# Side-chain replacements in a nanobody directed at a phosphoribosyltransferase domain

A tryptophan, the only one in the target sequence, sits on a helix at the site considered here, among hydrophobic and acidic neighbours. The target is a phosphoribosyltransferase domain-containing protein from a Candidatus Pacearchaeota archaeon, and the binder is a nanobody. All structures and binding outcomes are computational estimates, and none has been measured.

Target sequence: MDFPEEFIRRGQFKLHSGDLSNKLYDVNSMLTNEQWFDFIKVGIPLGDYTYVGIATAGAIIASHFKPYAMVKDKELKGEVLGRYVLIDDVCTTERSLRDAIKIIGRLPEHIFVVVDRRTSKDLGINALFEV

Starting nanobody: QVQLQESGGGLVQAGGSLRLSCAASRSISYFAIMNWYRQPPGMQRELVATIYISNFKDYADSVKGRFTISRDRARNTVYLQMNSLKPEDTGVYYCNALEFSPSGSGGQEYWGQGTQVTVSS

Predicted complex (target, then binder):
């Protein structure tokens, strides 16, 4: 299944990485749709994990799983007990993921993103869509 | 209508390896979850391995470290690599897929017909 066209924003965009792109993958809008949000949740492994989301979209997704924690503004909110799953919306450069791992102080058992648009893949990431 | 066809079963001695394949008649990108189940002789069917559309993988405790699930989207095929086989792994292995549609349709579940795996002592 390809990323749904209705959530692709086309134009000229500067990504968080600083790179230019003609596409944005609007995961935030996707999360306002119940069926698409349910589909995203199916891609996340259930188990004895803390679910840690990177603000904003990653945290919204993770908050539907318990126990839950959030990384926002380079600060961990909540507790990360035992193994954890790190959740974000779109990954381009892995910077947000690496920053979160450093803040938490240990590696996650799994990393989940909605969209993987990486050009350099150093971390093992589970992605719902690869573009 | 989706068809799943398993292959790669057979007779193998304990300690050996087999690779099962599950070929789908349409793109496996339609399936949020694909599973391998097995039914040992005289027993209930049990879940062996799962692969999510996100590429997350999960395994029954009894096979963890010995079995690996994988997929090839270009060939519309899911694999189960089975290493260090034991007589307890004997059974009929079934491929299973769960279609999950964001458009609100209920998930459709599909089963293959199974492939026999026999592990001799």
């Amino acid at each position: 299944m390809d990323f749904p066209e209705e959530f692709i924003r086309r134009g000229q965009f500067k990504l968080h990485s600083g790179d230019l792109s003609n596409k944005l993958y609007d995961v935030n809008s996707m999360l306002t749709n119940e069926q698409w949000f349910d589909f995203i949740k199916v891609g996340i492994p259930l188990g004895d994990y803390t679910y840690v989301g990177i603000a904003t979209a990653g945290a919204i997704i993770a908050s539907h799983f318990k126990p839950y924690a959030m990384v926002k503004d380079k600060e961990l909110k909540g507790e990360v007990l035992g193994r954890y799953v790190l959740i974000d919306d779109v990954c381009t450069t892995e910077r947000s993921l690496r920053d979160a791992i450093k803040i938490i102080g240990r590696l996650p058992e799994h990393i989940f993103v909605v969209v993987d648009r990486r050009t350099s893949k150093d971390l093992g990431i589970n992605a719902l869509f690869e573009v | 209508q989706v068809q799943l066809q398993e292959s790669g079963g057979g007779l193998v001695q304990a300690g050996g390896s087999l690779r099962l394949s599950c070929a789908a008649s349409r793109s496996i990108s339609y399936f949020a979850i694909m599973n391998w189940y097995r039914q040992p002789p005289g027993m209930q069917r049990e879940l062996v391995a799962t692969i999510y559309i996100s590429n997350f993988k999960d395994y029954a405790d009894s096979v963890k470290g010995r079995f690996t699930i994988s997929r090839d989207r270009a060939r519309n095929t899911v694999y189960l690599q089975m290493n260090s086989l034991k007589p307890e792994d004997t059974g009929v292995y079934y491929c299973n897929a769960l279609e999950f549609s964001p458009s609100g349709s209920g998930g459709q579940e599909y089963w293959g017909q199974g492939t026999q795996v026999t592990v001799s002592s």

Numbering is sequential along each chain and follows no antibody scheme. Each candidate is made from, and compared with, the best design so far, called the parent. All replacements are in the binder.

## Candidate 1: Y to K at position 52

Y52 lies in CDR2 and has no assignable contacts, because the starting design cannot be placed reliably on the target. The replacement is expected to enhance affinity, and this candidate becomes the parent.

K52 hydrogen-bonds to the backbone of target V42 and I44 and rests against G43. A helix ends here, so the flexible, positively charged lysine probably satisfies exposed carbonyl oxygens.

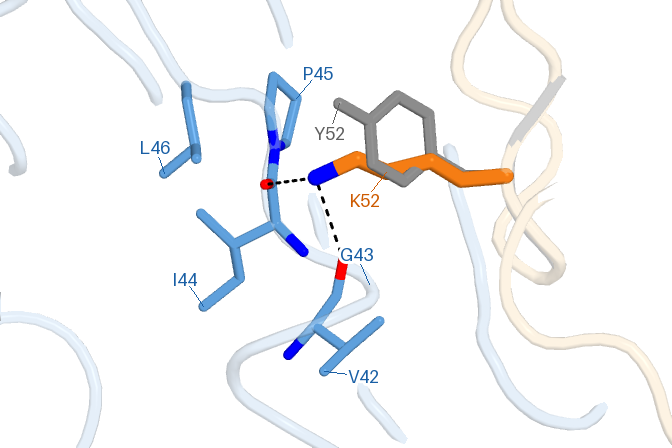
Y to K at position 52 beside target V42, G43 and I44, with the old side chain gray, the new one orange and target residues blue. Only one of the repeated predictions is pictured each time, with dashes for its possible hydrogen bonds; only those that persist from model to model count as bonds in the text.

## Candidate 2: Y to T at position 30, F to Y at 56, P to S at 102

In the parent, Y30 of CDR1 touches target M1, and P102 of CDR3 lies against target W36. F56 of CDR2 packs on target P45 and H110, and its backbone hydrogen-bonds to N126. The candidate is inferior by the score and is set aside.

No dependable binding arrangement emerges. All three replacements add polar groups at packing positions, a possible cost that cannot be apportioned among them.

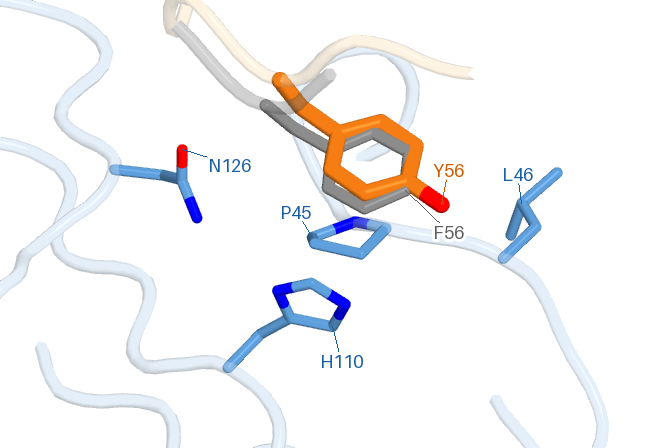
F to Y at position 56, near target P45, H110 and N126.

## Candidate 3: S to D at position 29, I to G at 33, F to Y at 56

In CDR1, S29 hydrogen-bonds to the backbone of target M1 and I33 packs on target V42, while F56 covers target P45 and H110. A large reduction in affinity is expected, so the parent stays.

The complex is too uncertain to yield contacts. Glycine removes a hydrophobic side chain and may loosen the loop, but its effect is not isolated.

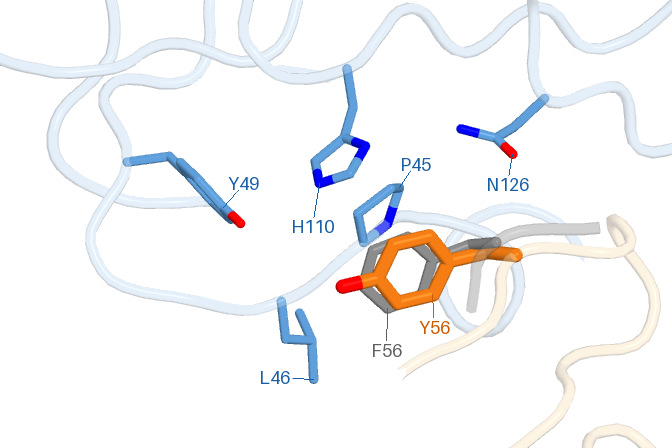
F to Y at position 56, with target P45, Y49, H110 and N126.

## Candidate 4: F to I at position 31, F to Y at 100, S to Y at 103

F100 of CDR3 packs on target D38 and F39, whereas F31 of CDR1 and S103 of CDR3 make no persistent contact. By the score this candidate is far superior, and all three replacements carry forward.

Y100 keeps the packing and adds a hydrogen bond to target D38. Y103 reaches target W36 and E6, hydrogen-bonding to the latter. I31 remains unengaged, and binder Y30 gains contact with target F39. Tyrosine plausibly suits this mixed surface by offering a ring to the aromatics and a hydroxyl to the acids, although the gain belongs to the set.

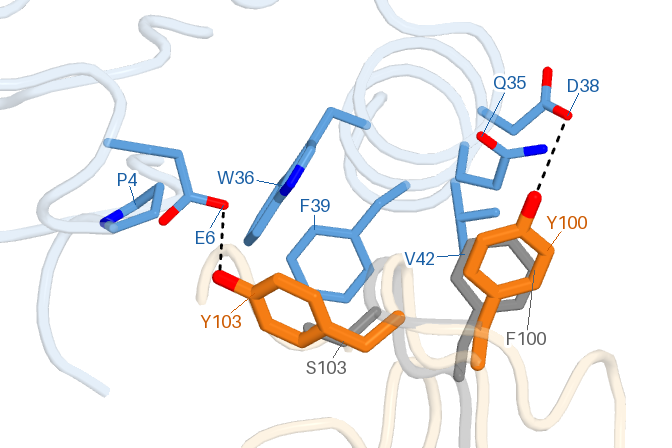
F to Y at position 100 and S to Y at 103, facing target E6, W36, D38 and F39.

## Candidate 5: S to D at position 29, Y to F at 30, S to G at 105

S29 now rests on target M1, Y30 touches target M1 and F39, and S105 of CDR3 has no stable partner. Together the replacements are expected to enhance affinity, making this the new parent.

D29 and F30 touch the same residues as their predecessors, and G105 gains nothing. The contacts leave the improvement unexplained.

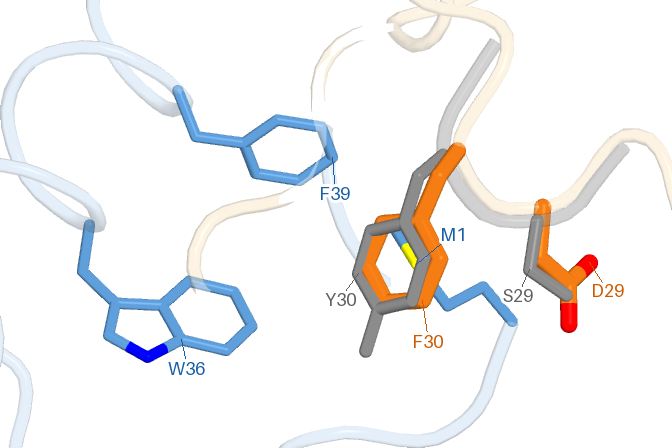
Y to F at position 30 and S to D at 29, near target M1, W36 and F39.

## Candidate 6: A to F at position 32, I to T at 33, F to Y at 56

A32 of CDR1 only grazes target V42, which I33 contacts more firmly. F56 retains its packing on target P45 and H110 and its backbone bond to N126. The combination is far inferior by the score and is dropped.

F32 packs on target V42, but T33 disengages and Y56 lacks the N126 bond. Binder Y100, which in this parent hydrogen-bonds to the backbone of target Q35, now merely packs on that residue. The losses may outweigh the added packing.

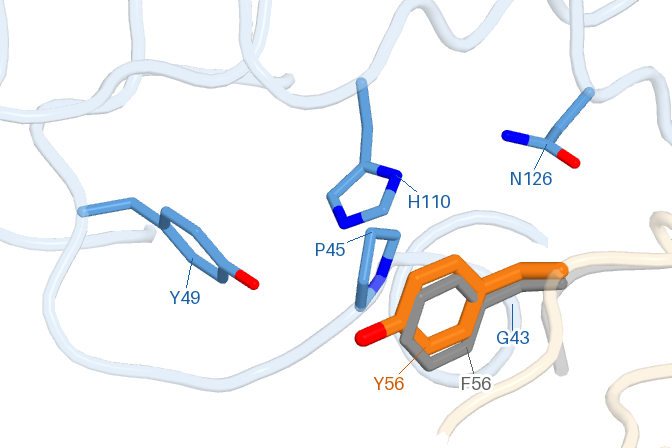
F to Y at position 56, among target G43, P45, H110 and N126.

## Candidate 7: F to N at position 56

This single replacement removes the ring lying against target P45 and H110. Affinity is expected to fall, and the parent is retained.

N56 preserves the P45 contact and the backbone bond to target N126, but no longer reaches H110. A small polar side chain apparently covers these two rings less well.

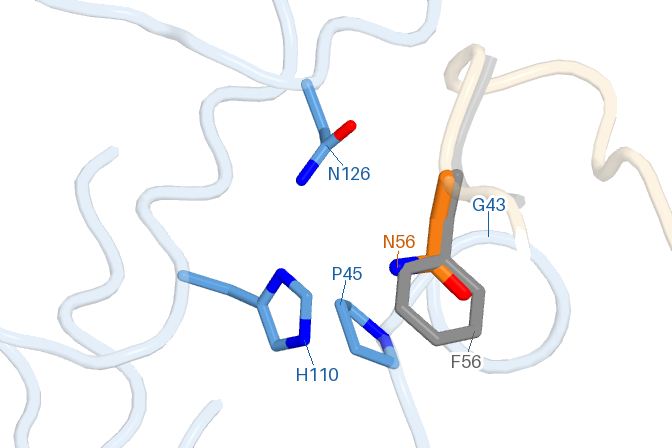
F to N at position 56, beside target P45, H110 and N126.

## Candidate 8: A to V at position 32, S to N at 101, G to T at 104

A32 brushes target V42, while S101 and G104 of CDR3 have no lasting contacts. The score rates this candidate superior, and it takes over as parent.

V32 packs on both target F39 and V42, and N101 and T104 stay unengaged. Binder Y100 adds packing on target Q35, while binder F30 gives up target F39. Valine may fill a small hydrophobic gap along the helix, though an effect of the other two replacements on loop shape cannot be excluded.

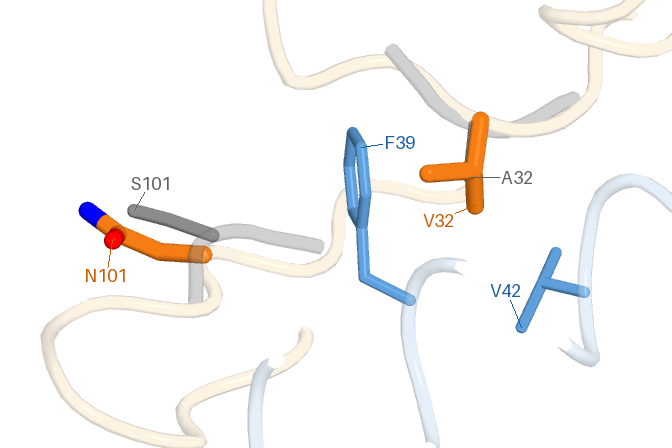
A to V at position 32 and S to N at 101, with target F39 and V42.

## Candidate 9: S to D at position 54, F to E at 56, Y to I at 103

S54 of CDR2 hydrogen-bonds to the backbone of target G43, pairs backbone to backbone with A127, and packs on G43, F112 and N126. F56 covers target P45 and H110, and Y103 engages target E6 and W36. These replacements are expected to reduce affinity greatly and are not kept.

No reliable complex is predicted. Two carboxylates may be poorly accommodated among backbone carbonyls and rings, and isoleucine cannot hydrogen-bond to target E6.

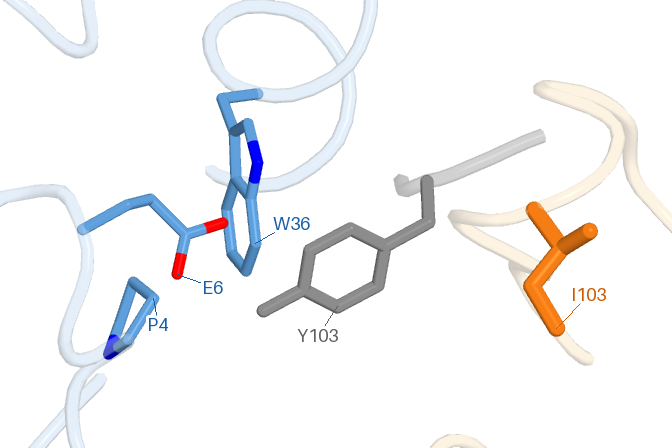
Y to I at position 103, laid onto the parent's pose near target P4, E6 and W36.

## Candidate 10: I to P at position 53, S to N at 54, F to K at 56

All three positions belong to CDR2. I53 packs on target F39, S54 sits between target G43 and A127, and F56 meets target P45 and H110. The result is far inferior by the score, leaving the parent in place.

Its placement on the target is unresolved. Proline could distort the loop, asparagine could crowd the serine's niche, and lysine lacks a ring for packing.

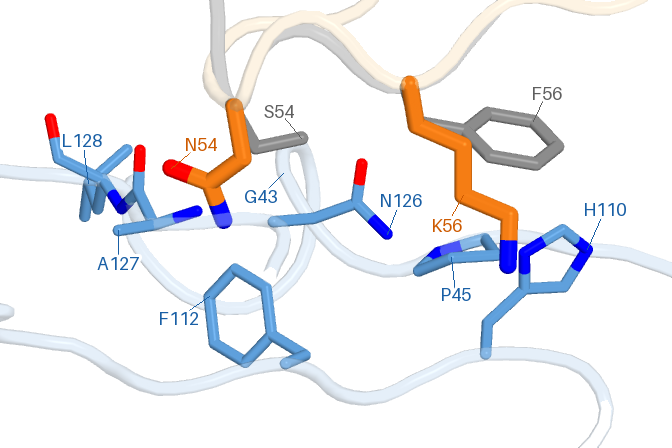
S to N at position 54 and F to K at 56, laid onto the parent's pose by target G43, P45, H110, F112 and N126.

## Candidate 11: K to V at position 52, F to M at 56, Y to K at 100

K52 bonds to the backbone of target V42 and I44, and F56 rests on target P45 and H110. Y100 bonds to the backbone of target Q35 and packs on Q35, D38 and F39. Expected affinity drops sharply, and the candidate is discarded.

The model settles on no trustworthy arrangement. Losing the lysine amine at 52 and two aromatic rings at once probably removes too much support.

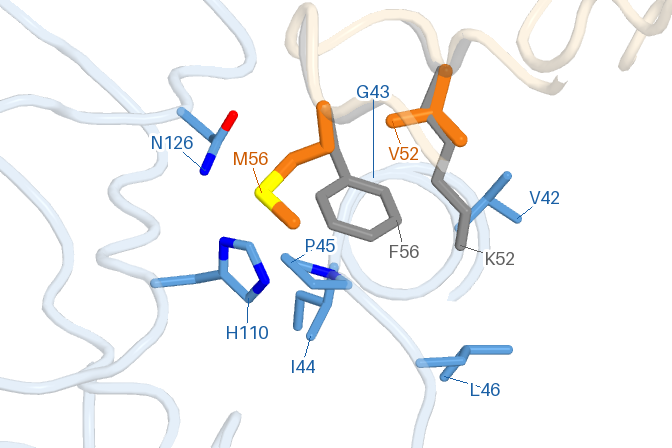
F to M at position 56 and K to V at 52, laid onto the parent's pose near target V42, I44, P45 and H110.

## Candidate 12: D to S at position 29, K to A at 52, P to G at 102

D29 touches target M1, K52 bonds to the end of the target helix, and P102 nestles against target Q35, W36 and F39. By the score the candidate is far inferior, and the parent stands.

Again the docking is uncertain. Earlier parents tolerate S29, so the likelier causes are the missing amine at 52 and the exchange of a rigid proline for flexible glycine.

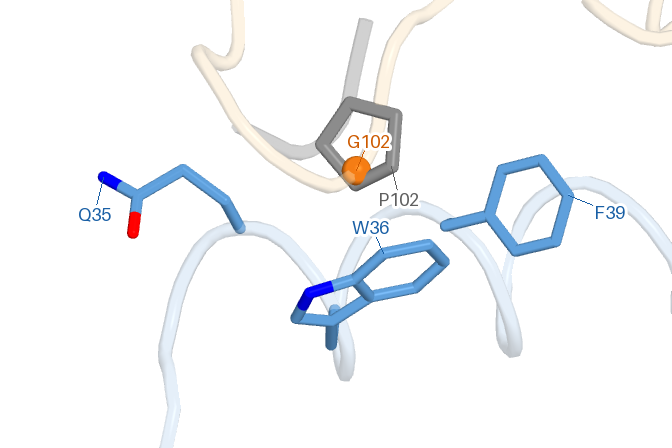
P to G at position 102, beside target Q35, W36 and F39.

## Candidate 13: F to L at position 56

Leucine alone replaces the ring that packs on target P45 and H110, at a residue whose backbone bonds to target N126. This is expected to reduce affinity, so F56 remains.

L56 touches all three target residues but loses the hydrogen bond. Taken with the asparagine result, this suggests that the flat ring provides a fit that hydrophobicity alone does not.

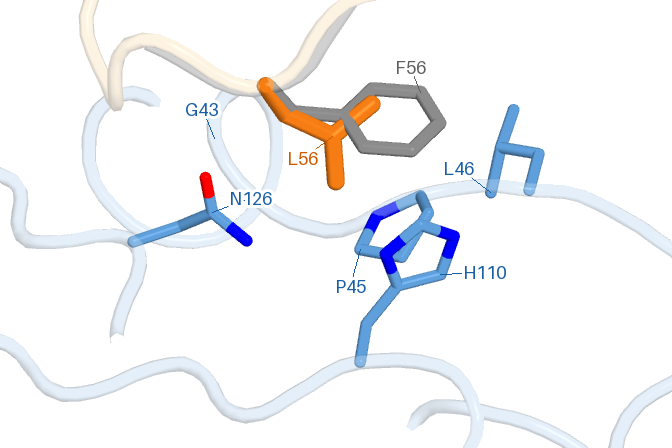
F to L at position 56, near target P45, H110 and N126.

## Candidate 14: I to V at position 33, S to A at 54, Y to T at 100

I33 contacts target V42, S54 bonds to target G43 and A127, and Y100 spans target Q35, D38 and F39. The score places this candidate far below the parent, which is kept.

V33 disengages and T100 only skims target F39. A54 retains target F112 and makes a backbone bond to N126, but loses both of the serine's bonds. Binder K52 stops packing on target G43, and F56 loses its N126 bond. New contacts of binder F30 with target F39 and binder I53 with target L128 apparently cannot offset three smaller side chains.

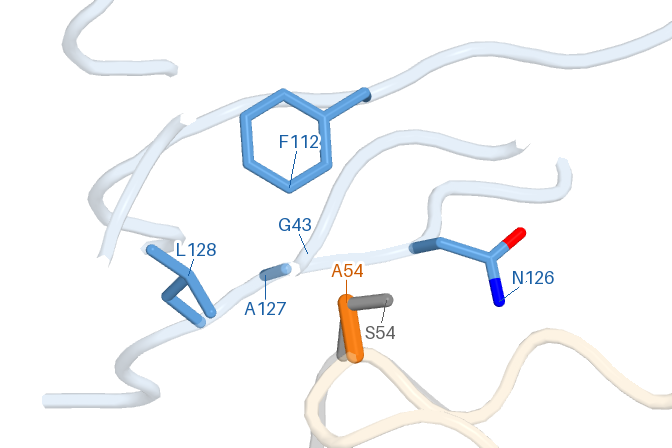
S to A at position 54, among target G43, F112, N126 and A127.

## Candidate 15: V to I at position 32, K to V at 52, Y to W at 103

V32 packs on target F39 and V42, K52 bonds to the backbone of target V42 and I44, and Y103 engages target E6 and W36. A large loss of affinity is expected, and none of the replacements is adopted.

I32 keeps the same partners, and W103 packs on target P4 and W36 while still bonding to E6. V52 touches target V42 and G43 without hydrogen bonds, and binder F56 loses its bond to target N126. The missing CDR2 bonds are the likeliest explanation, though position 52 is not isolated here.

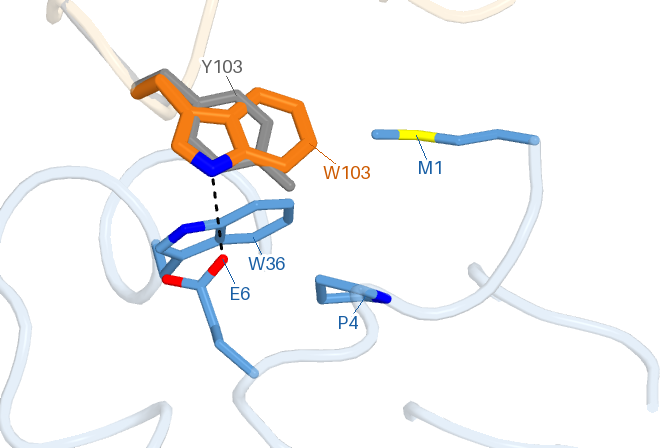
Y to W at position 103, with target P4, E6 and W36.

## The resulting design and what the site favors

Candidate 8 is the best overall, combining its own replacements with those of candidates 1, 4 and 5. It is far superior to the start by the score, and its interface is predicted with confidence.

Final nanobody: QVQLQESGGGLVQAGGSLRLSCAASRSIDFIVIMNWYRQPPGMQRELVATIKISNFKDYADSVKGRFTISRDRARNTVYLQMNSLKPEDTGVYYCNALEYNPYTGGGQEYWGQGTQVTVSS

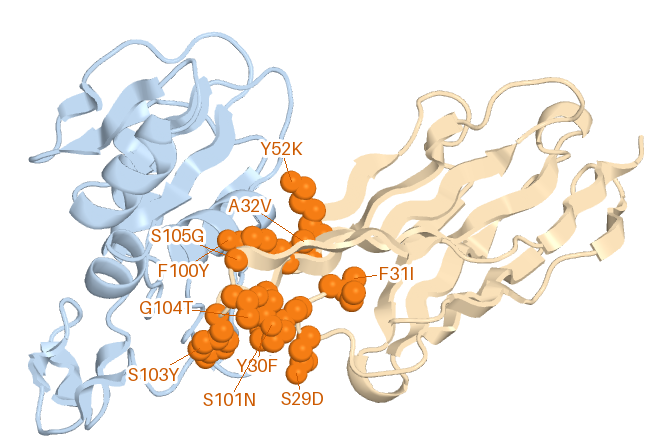
The whole final complex, with the target pale blue, the binder pale orange and side chains that differ from the start as orange spheres.

In CDR2, the predictions favor lysine at 52 to bond with the backbone at the end of the target helix, and phenylalanine at 56 to cover target P45 and H110. These two preferences rest on single replacements, while the others are inferred from combinations. Position 54 appears to need a small hydroxyl-bearing residue beside target G43 and A127.

Along the target helix, the predictions favor compact hydrophobic side chains, with binder V32, I33 and I53 covering target F39 and V42. Binder D29 and F30 rest on target M1. In CDR3, tyrosines at 100 and 103 combine ring packing with hydrogen bonds to target Q35 and E6, and P102 between them lies against target W36.

The predictions disfavor removing the amine at 52 or the ring at 56. They also disfavor combinations that shrink the side chains at 33, 100 or 102, or that disturb the backbone hydrogen bonds around CDR2.